# Designing a minibinder for a Pseudoalteromonas zinc-ribbon protein

Our target is a zinc-ribbon domain containing protein from Pseudoalteromonas.

Target sequence: MYLNHPRYGNKPITTNTSVTIEAIENAHWRYSRLKYFPNTVILADIKKQNYAIFPRTLYVDIEEHCETCSKAFIFFAQEQQYWFEILGFWVDSHCTRCFECRKHARYILTLRKRYDMLTSLANKTASEKTQRIELANTLYCLGIIKNINKVRD

Starting binder sequence: SLRRMPGVPDRVYQRVRRQFSRQLDALDPDVEVLMEAEERGPGRYRVTLEAVEDDVADGTLRFDLRLQ

Computed backbone of the complex, before any changes:
């Protein structure tokens, strides 16, 4: 039913933390608007979080649909803990894409960065010139750049 | 760091940098924030910030911004 996450799987992860629905929906403003799995709660360490006014006081597995592929996936409470307590993502941010679509988007970003870096070099080796052209062709085929003729100039 | 994607006006970029400066400073050093902006009318923008790290995490925040 749900797309697989390589670390967390494809099913809600039940925990031993028991809280009321009211407590869940008071823990973060998004939760009352989302479909979540009540028996998956992880209490948050709010002193590690990046927030302006209100922290997210617990995490819960959330059912989502990928904005890119439209398939159902789970935004896991353990993943939220990593994002908000380790990486410092601000707690009002949300997961909009499944793992595979995020991975693909990151790959595209890597190609764009390498292309931009090569383009900025004043003196390119023959290998660097070839790599830049190959990247430009790839980005053109992916619809990221529109005018392939500027690459050759 | 905050990366401005193509087409984001400088005045939008500077406003977002100012508004989110503390929260940007609190990010893990390996996190990059990508900013996109869609103009919705004169001086009105829909801004998307994506905090990204490696191919595992991609946190999205969207909001409206009015330049006046």
């Amino acid at each position: 039913m749900y797309l697989n996450h390589p670390r967390y799987g494809n099913k809600p992860i039940t925990t031993n933390t028991s809280v009321t629905i009211e407590a869940i929906e008071n823990a973060h403003w998004r939760y009352s608007r989302l479909k979540y799995f009540p028996n998956t709660v992880i209490l948050a360490d709010i002193k590690k979080q990046n927030y302006a006014i209100f922290p997210r006081t617990l995490y819960v597995d959330i059912e989502e649909h990928c904005e890119t592929c439209s398939k159902a996936f789970i935004f896991f409470a353990q993943e939220q803990q990593y994002w908000f307590e380790i990486l410092g993502f601000w707690v009002d941010s949300h997961c909009t894409r499944c793992f595979e679509c995020r991975k693909h988007a990151r790959y595209i970003l890597t190609l764009r960065k390498r292309y931009d870096m090569l383009t900025s070099l004043a003196n390119k080796t023959a290998s660097e010139k070839t790599q830049r052209i190959e990247l430009a062709n790839t980005l053109y085929c992916l619809g990221i750049i529109k005018n392939i003729n500027k690459v050759r100039d | 760091s905050l990366r401005r994607m193509p087409g984001v006006p400088d005045r939008v970029y500077q406003r977002v940098r100012r508004q989110f400066s503390r929260q940007l400073d609190a990010l893990d050093p390996d996190v990059e924030v990508l900013m996109e902006a869609e103009e919705r009318g004169p001086g009105r923008y829909r801004v998307t910030l994506e905090a990204v790290e490696d191919d595992v995490a991609d946190g999205t925040l969207r909001f409206d911004l009015r330049l006046q």

All the structures and binding effects we will discuss are computed predictions, not experimental findings.

## Step 1: Position 55

We begin by changing the binder's aspartate 55 to tryptophan, and the predicted verdict is strongly destabilizing for binding. This loop aspartate only grazes the target's Phe99, whereas tryptophan lies against the target's Arg106. The new contact doesn't explain the loss, but giving up a negative charge beside a positively charged helix may be costly. We keep the starting design.

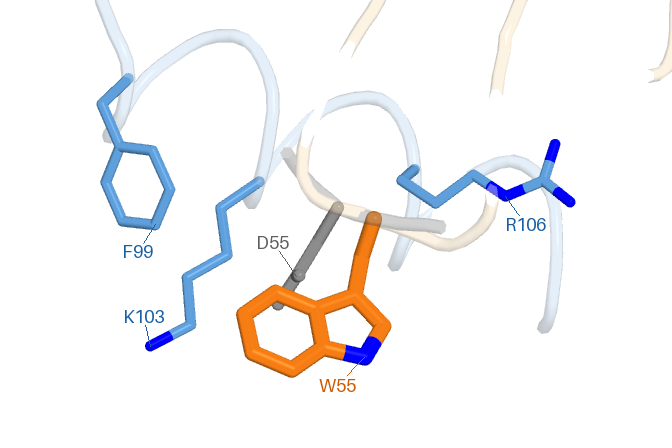
Aspartate 55 to tryptophan, with the old side chain in gray, the new one in orange, and target residues Phe99, Lys103 and Arg106 in blue. In every panel, a dashed line is a polar contact in that particular model; some don't hold up in repeat predictions, and the text doesn't count them.

## Step 2: Position 53

For glutamate 53 to aspartate, predicted binding to the target is higher. Both side chains rest against the target's Leu87, and both carry the same charge. The difference appears nearby, where the binder's Asp55 gains a hydrogen bond to the target's Tyr82. Perhaps the shorter side chain lets this loop settle more comfortably. We carry Asp53 forward.

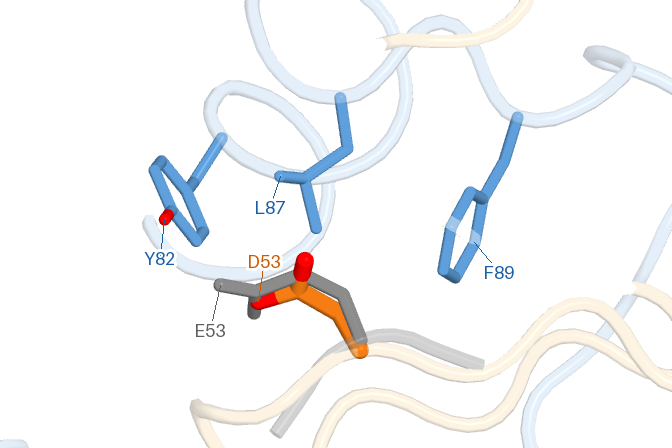
Glutamate 53 to aspartate, with target residues Tyr82, Leu87 and Phe89.

## Step 3: Position 32

Now compare glutamate 32 to tyrosine with the best design so far: predicted binding is much weaker. From the binder's second strand, glutamate forms a salt bridge with the target's Lys113. Tyrosine gives that up and leans on the target's Leu109. The charge pair seems to be worth far more than the hydrophobic contact, so Glu32 stays.

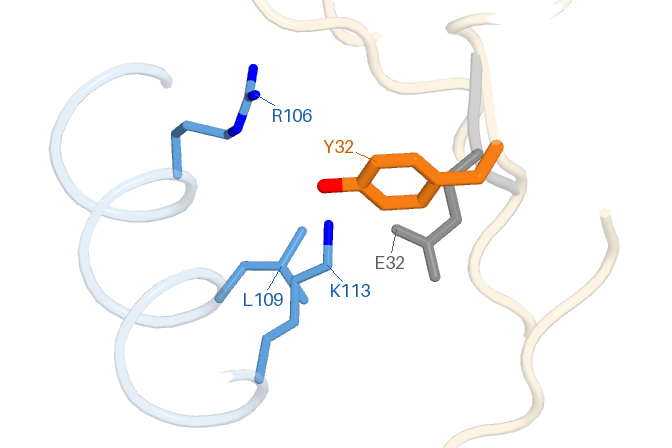
Glutamate 32 to tyrosine, with target residues Arg106, Leu109 and Lys113.

## Step 4: Positions 28 and 59

Here we have two substitutions, aspartate 28 to alanine and glycine 59 to alanine, and the model finds the pair stabilizing for binding. Loop position 28 keeps its packing and its backbone hydrogen bond with the target's Leu87. On the fourth strand, Gly59 hardly reaches the target, while alanine's methyl group sits against the target's Trp83 and Phe89, plausibly filling a small gap.

The neighboring binder loop also rearranges. The target's Arg106 trades its salt bridge with Asp54 for one with Asp53 and gains hydrogen bonds to the loop's backbone, while the bond from step 2 disappears. We can't divide the credit, and both alanines go forward.

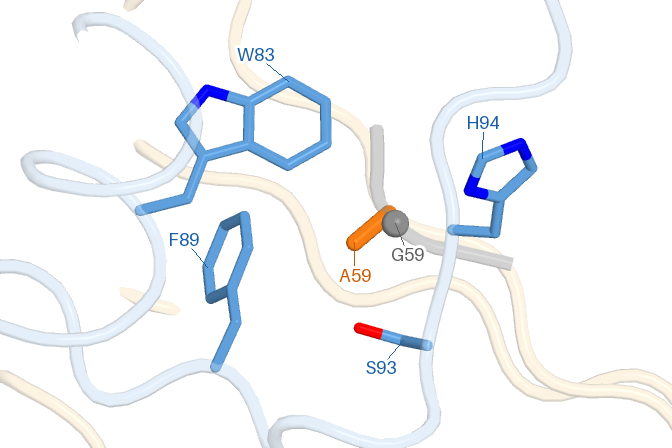
Glycine 59 to alanine, with target residues Trp83, Phe89, Ser93 and His94.

## Step 5: Positions 54 and 57

For aspartate 54 to asparagine together with alanine 57 to glutamate, predicted binding holds steady. Position 54 only brushes the target's Arg106 either way. Glu57 keeps alanine's contacts and adds a hydrogen bond to the target's Trp83, a salt bridge with its Arg102 and more packing. But it also approaches the target's negatively charged Glu79, and the binder's Val56 loses its backbone bond to Arg102. Gains and costs may cancel, and we take neither substitution.

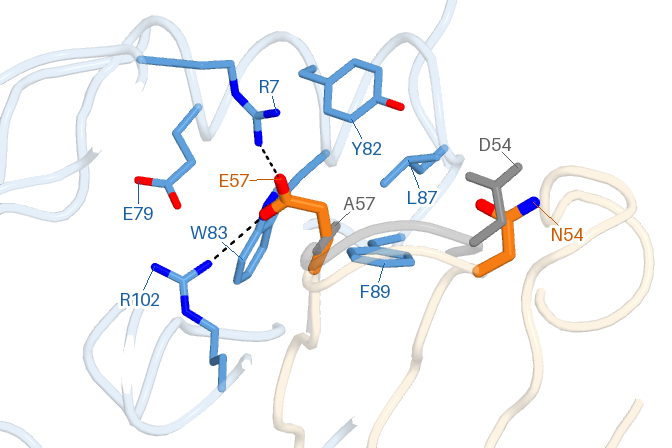
Aspartate 54 to asparagine and alanine 57 to glutamate, with target residues including Glu79, Trp83 and Arg102.

## Step 6: Positions 32 and 59

Against the best design so far, glutamate 32 to aspartate with alanine 59 to isoleucine is predicted to bind much more weakly. The model can't place this binder reliably, so we have no new contacts to read. Aspartate might be too short to reach the target's Lys113, or branched isoleucine might crowd the target's Trp83 and Phe89. Either could be responsible, and we drop both.

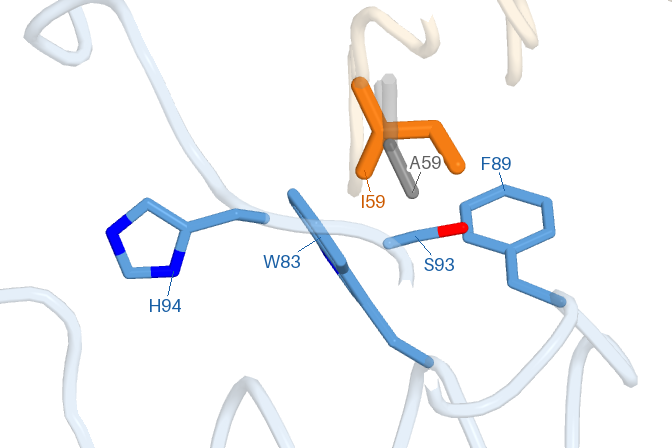
Alanine 59 to isoleucine, with target residues Trp83, Phe89, Ser93 and His94.

## Step 7: Positions 57 and 58

Next come alanine 57 to asparagine and aspartate 58 to glutamine, and the computed verdict is stabilizing. Asn57 keeps alanine's packing on the target's Trp83 and Phe89, reaches its Leu87, and hydrogen-bonds to Trp83. Notice that glutamate made that bond too, but asparagine brings no charge toward the target's Glu79, which may help.

Gln58 replaces a salt bridge to the target's Arg97 with a hydrogen bond and still lies against its Arg102. The pair comes out ahead even though the binder's loop loses several links to the target's Arg106, including the Asp53 salt bridge. We keep both.

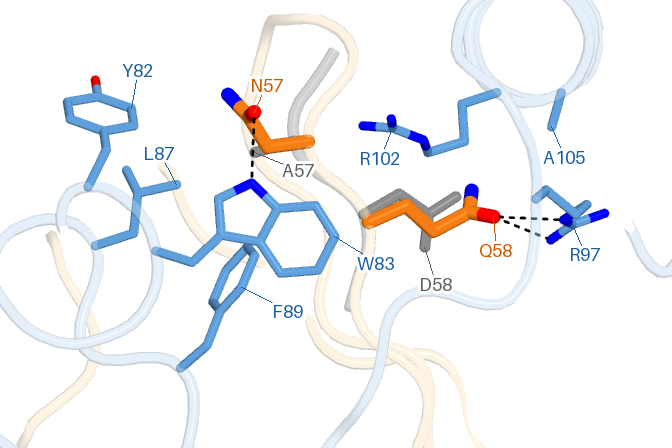
Alanine 57 to asparagine and aspartate 58 to glutamine, with target residues including Trp83, Phe89, Arg97 and Arg102.

## Step 8: Positions 31 and 58

For valine 31 to phenylalanine with glutamine 58 to asparagine, predicted binding is lower. In its loop, Phe31 touches the same target residues as valine, Leu87 and Phe89. Asn58 loses the hydrogen bond to the target's Arg97, and the binder's first helix loses contacts with the target's Asn50, Tyr51 and Trp90. The missing bond could be the cause, or the larger ring could be nudging that helix away. Neither substitution stays.

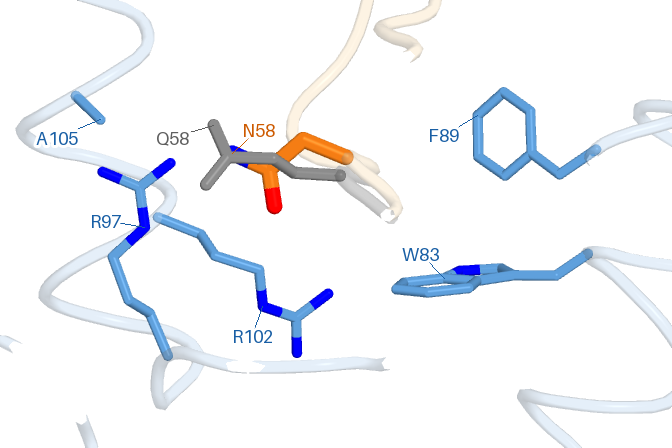
Glutamine 58 to asparagine, with target residues including Arg97 and Arg102.

## Step 9: Position 5

Set methionine 5 to leucine beside the best design so far, and predicted binding is equivalent. This loop methionine only skims the target's Arg112, and leucine makes no lasting contact. There seems to be little at stake here, and we retain Met5.

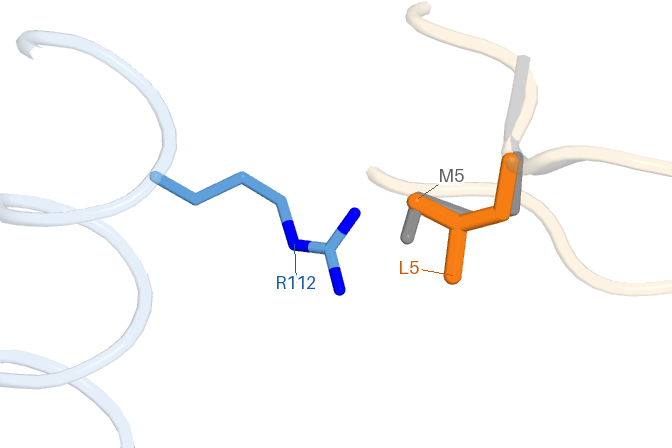
Methionine 5 to leucine, with target residue Arg112.

## Step 10: Positions 24 and 53

Leucine 24 to valine, combined with aspartate 53 to proline, is predicted to be strongly destabilizing. From the first helix, Leu24 presses on the target's Trp90. The shorter valine scarcely reaches it, and the binder's Leu27 loses that ring too. Pro53 keeps the backbone bond to the target's Arg106 but shifts its packing from the target's Leu87 to Phe89. Poorer coverage of Trp90 and a stiffer, less acidic loop are both plausible causes. We discard the pair.

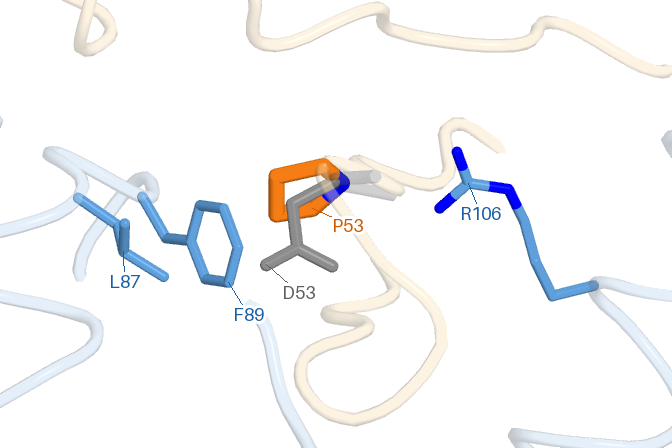
Aspartate 53 to proline, with target residues Leu87, Phe89 and Arg106.

## Step 11: Positions 51 and 52

For alanine 51 to leucine and valine 52 to alanine, both on the third strand, predicted binding is steady. Leu51 extends alanine's contact with the target's Phe89 to include Trp90, while position 52 remains marginal. The binder's Phe20 and Gln23 also reach Trp90, but its Leu27 leaves Phe89 and its Arg3 loses a salt bridge to the target's Asp116. This looks like an even exchange, and we adopt neither.

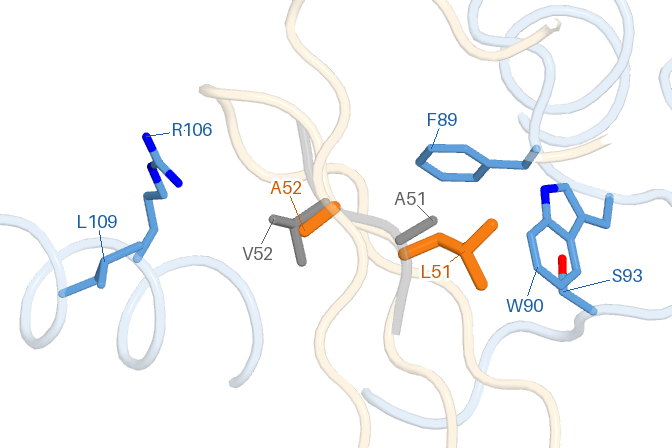
Alanine 51 to leucine and valine 52 to alanine, with target residues including Phe89 and Trp90.

## Step 12: Position 23

Glutamine 23 to arginine, compared with the best design so far, gives equivalent predicted binding. This helix position already touches the target's Asn50 and shares a backbone hydrogen bond with it. Arginine preserves that, adds a backbone bond with the target's Trp90, and packs against both that residue and the target's Ala52. The extra contacts bring no clear benefit, so Gln23 remains.

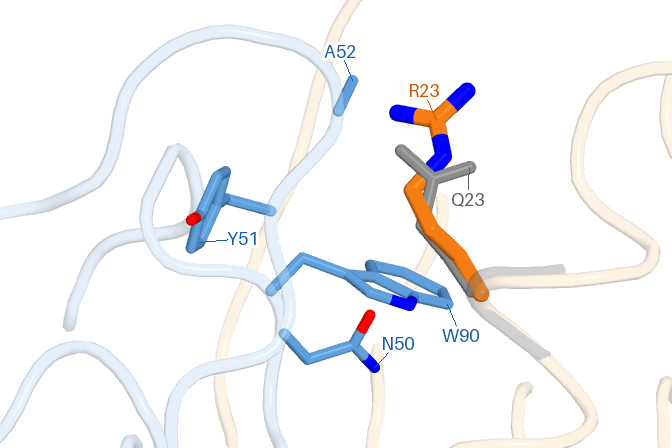
Glutamine 23 to arginine, with target residues Asn50, Tyr51, Ala52 and Trp90.

## Step 13: Position 26

Alanine 26 to glycine comes out neutral for binding in the model. Removing this methyl group from the first helix loosens the contact with the target's Asn50. Meanwhile, the binder's Phe20, Arg22 and Gln23 find new contacts with the target's Trp90 and Ala52, which may compensate. We stay with alanine.

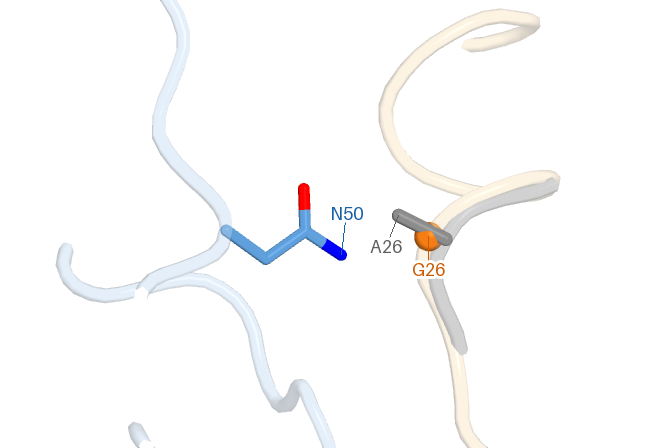
Alanine 26 to glycine, with target residue Asn50.

## Step 14: Position 28

For alanine 28 to glycine, computed binding is again steady. Glycine loses the packing against the target's Leu87 but keeps the backbone-to-backbone hydrogen bond. Aspartate, alanine and glycine all make that bond, which suggests that the main chain does the work here. We keep Ala28.

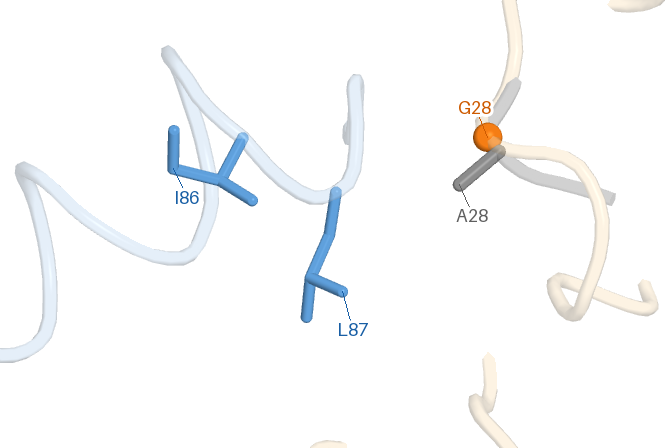
Alanine 28 to glycine, with target residues Ile86 and Leu87.

## Step 15: Position 53

Aspartate 53 to tryptophan is predicted to bind more weakly than the best design so far. Tryptophan still touches the target's Leu87 and adds its Tyr82, but the backbone bond to the target's Arg106 disappears, as does the binder's Arg3 salt bridge with the target's Asp116. A bulky, neutral ring probably suits this loop less well than a compact acid. Asp53 stays.

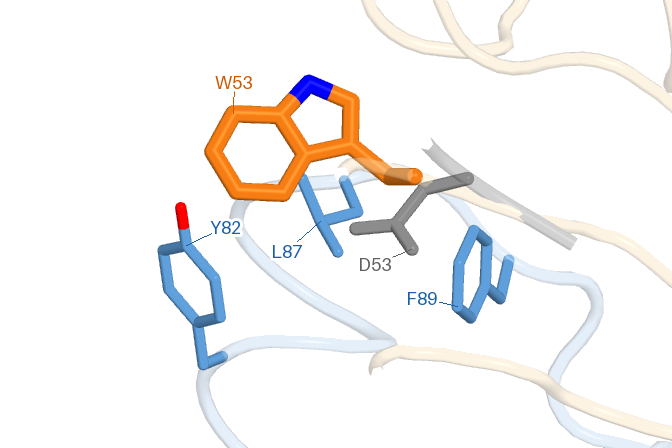
Aspartate 53 to tryptophan, with target residues Tyr82, Leu87 and Phe89.

## Step 16: Positions 22 and 26

Now take arginine 22 to lysine with alanine 26 to phenylalanine, where the predicted verdict is neutral. Lysine loses arginine's hydrogen bond to the backbone of the target's Tyr51. Phe26 spreads beyond the target's Asn50 to its Lys48, Gln49 and Gly88. These effects may offset each other, or both may be small. We carry neither forward.

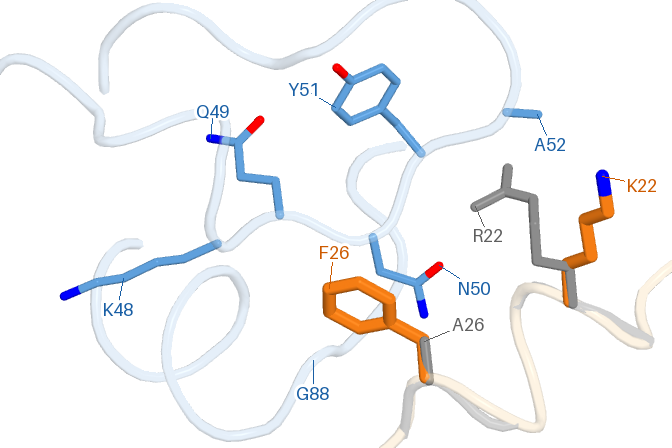
Arginine 22 to lysine and alanine 26 to phenylalanine, with target residues including Lys48, Asn50, Tyr51 and Gly88.

## Step 17: Position 58

For glutamine 58 to glutamate, predicted binding stays level. The hydrogen bond to the target's Arg97 becomes a salt bridge, and the packing on its Arg102 persists. Elsewhere, the binder's Asp54 pairs with the target's Arg106, while its Asp53 slips off the target's Leu87. Apparently a neutral partner serves Arg97 about as well as a charged one. We retain Gln58.

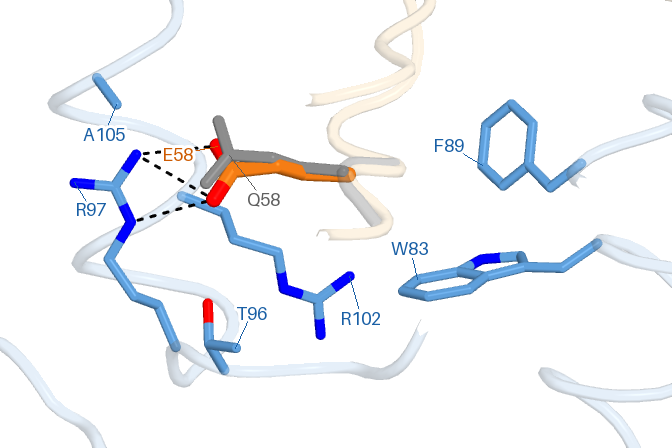
Glutamine 58 to glutamate, with target residues including Arg97 and Arg102.

## Step 18: Position 23

Glutamine 23 to histidine, against the best design so far, is equivalent in predicted binding. Histidine keeps the backbone bond with the target's Asn50 and extends its packing to the target's Tyr51, Ala52 and Trp90. The binder's Phe20 gains contact with Trp90 as its Leu27 loses it. As with arginine, touching more of this patch brings no evident gain, and Gln23 stays.

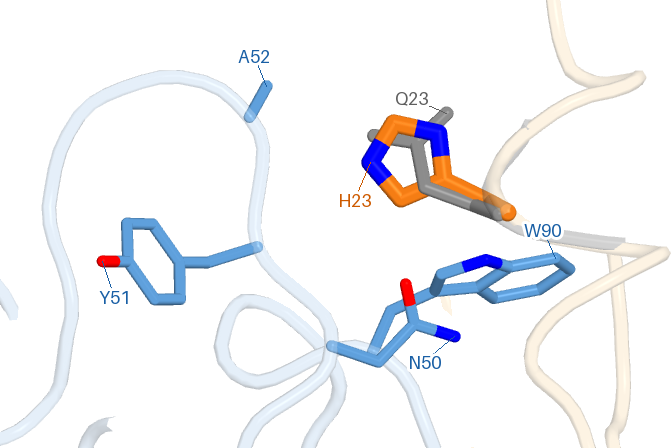
Glutamine 23 to histidine, with target residues Asn50, Tyr51, Ala52 and Trp90.

## What this target wants from a binder

The best design overall comes from step 7 and carries Ala28, Asp53, Asn57, Gln58 and Ala59. It is predicted to bind far better than the starting design, and the model is confident in its interface.

Final binder sequence: SLRRMPGVPDRVYQRVRRQFSRQLDALAPDVEVLMEAEERGPGRYRVTLEAVDDDVNQATLRFDLRLQ

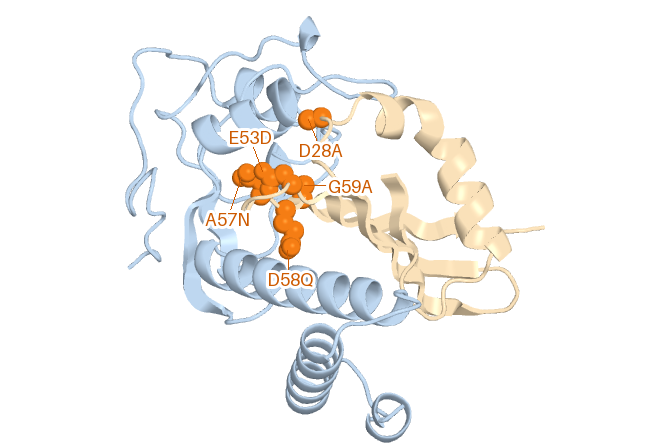
The final complex, with the target in pale blue, the binder in pale orange, and side chains that differ from the start as orange spheres.

So what do the predictions favor? First, they favor close hydrophobic coverage of the target's Trp83, Leu87, Phe89 and Trp90. The binder's Leu24, Leu27, Val33, Leu49 and Leu61 surround Trp90, while its Val31, Ala51 and Ala59 meet Phe89. Beside them, neutral, polar Asn57 both packs against Trp83 and hydrogen-bonds to it.

Second, they favor acidic or polar partners for the target's basic residues. The binder's Glu32 pairs with Lys113, its Glu50 and a glutamine or glutamate at 58 meet Arg97, and its Asp53 and Asp55 lie in the loop facing Arg106. Backbone bonds from binder positions 28 and 60, to the target's Leu87 and His94, also hold the interface, although position 60 goes untested.

Finally, the predictions argue against aromatic rings in place of the acids at binder positions 32, 53 and 55. Valine at 24, phenylalanine at 31, aspartate at 32, proline at 53, asparagine at 58 and isoleucine at 59 call for caution, though each fares poorly only as part of a pair. Binder positions 5, 23, 26 and 28 tolerate the alternatives tried, and extra contacts at 23 bring no predicted gain.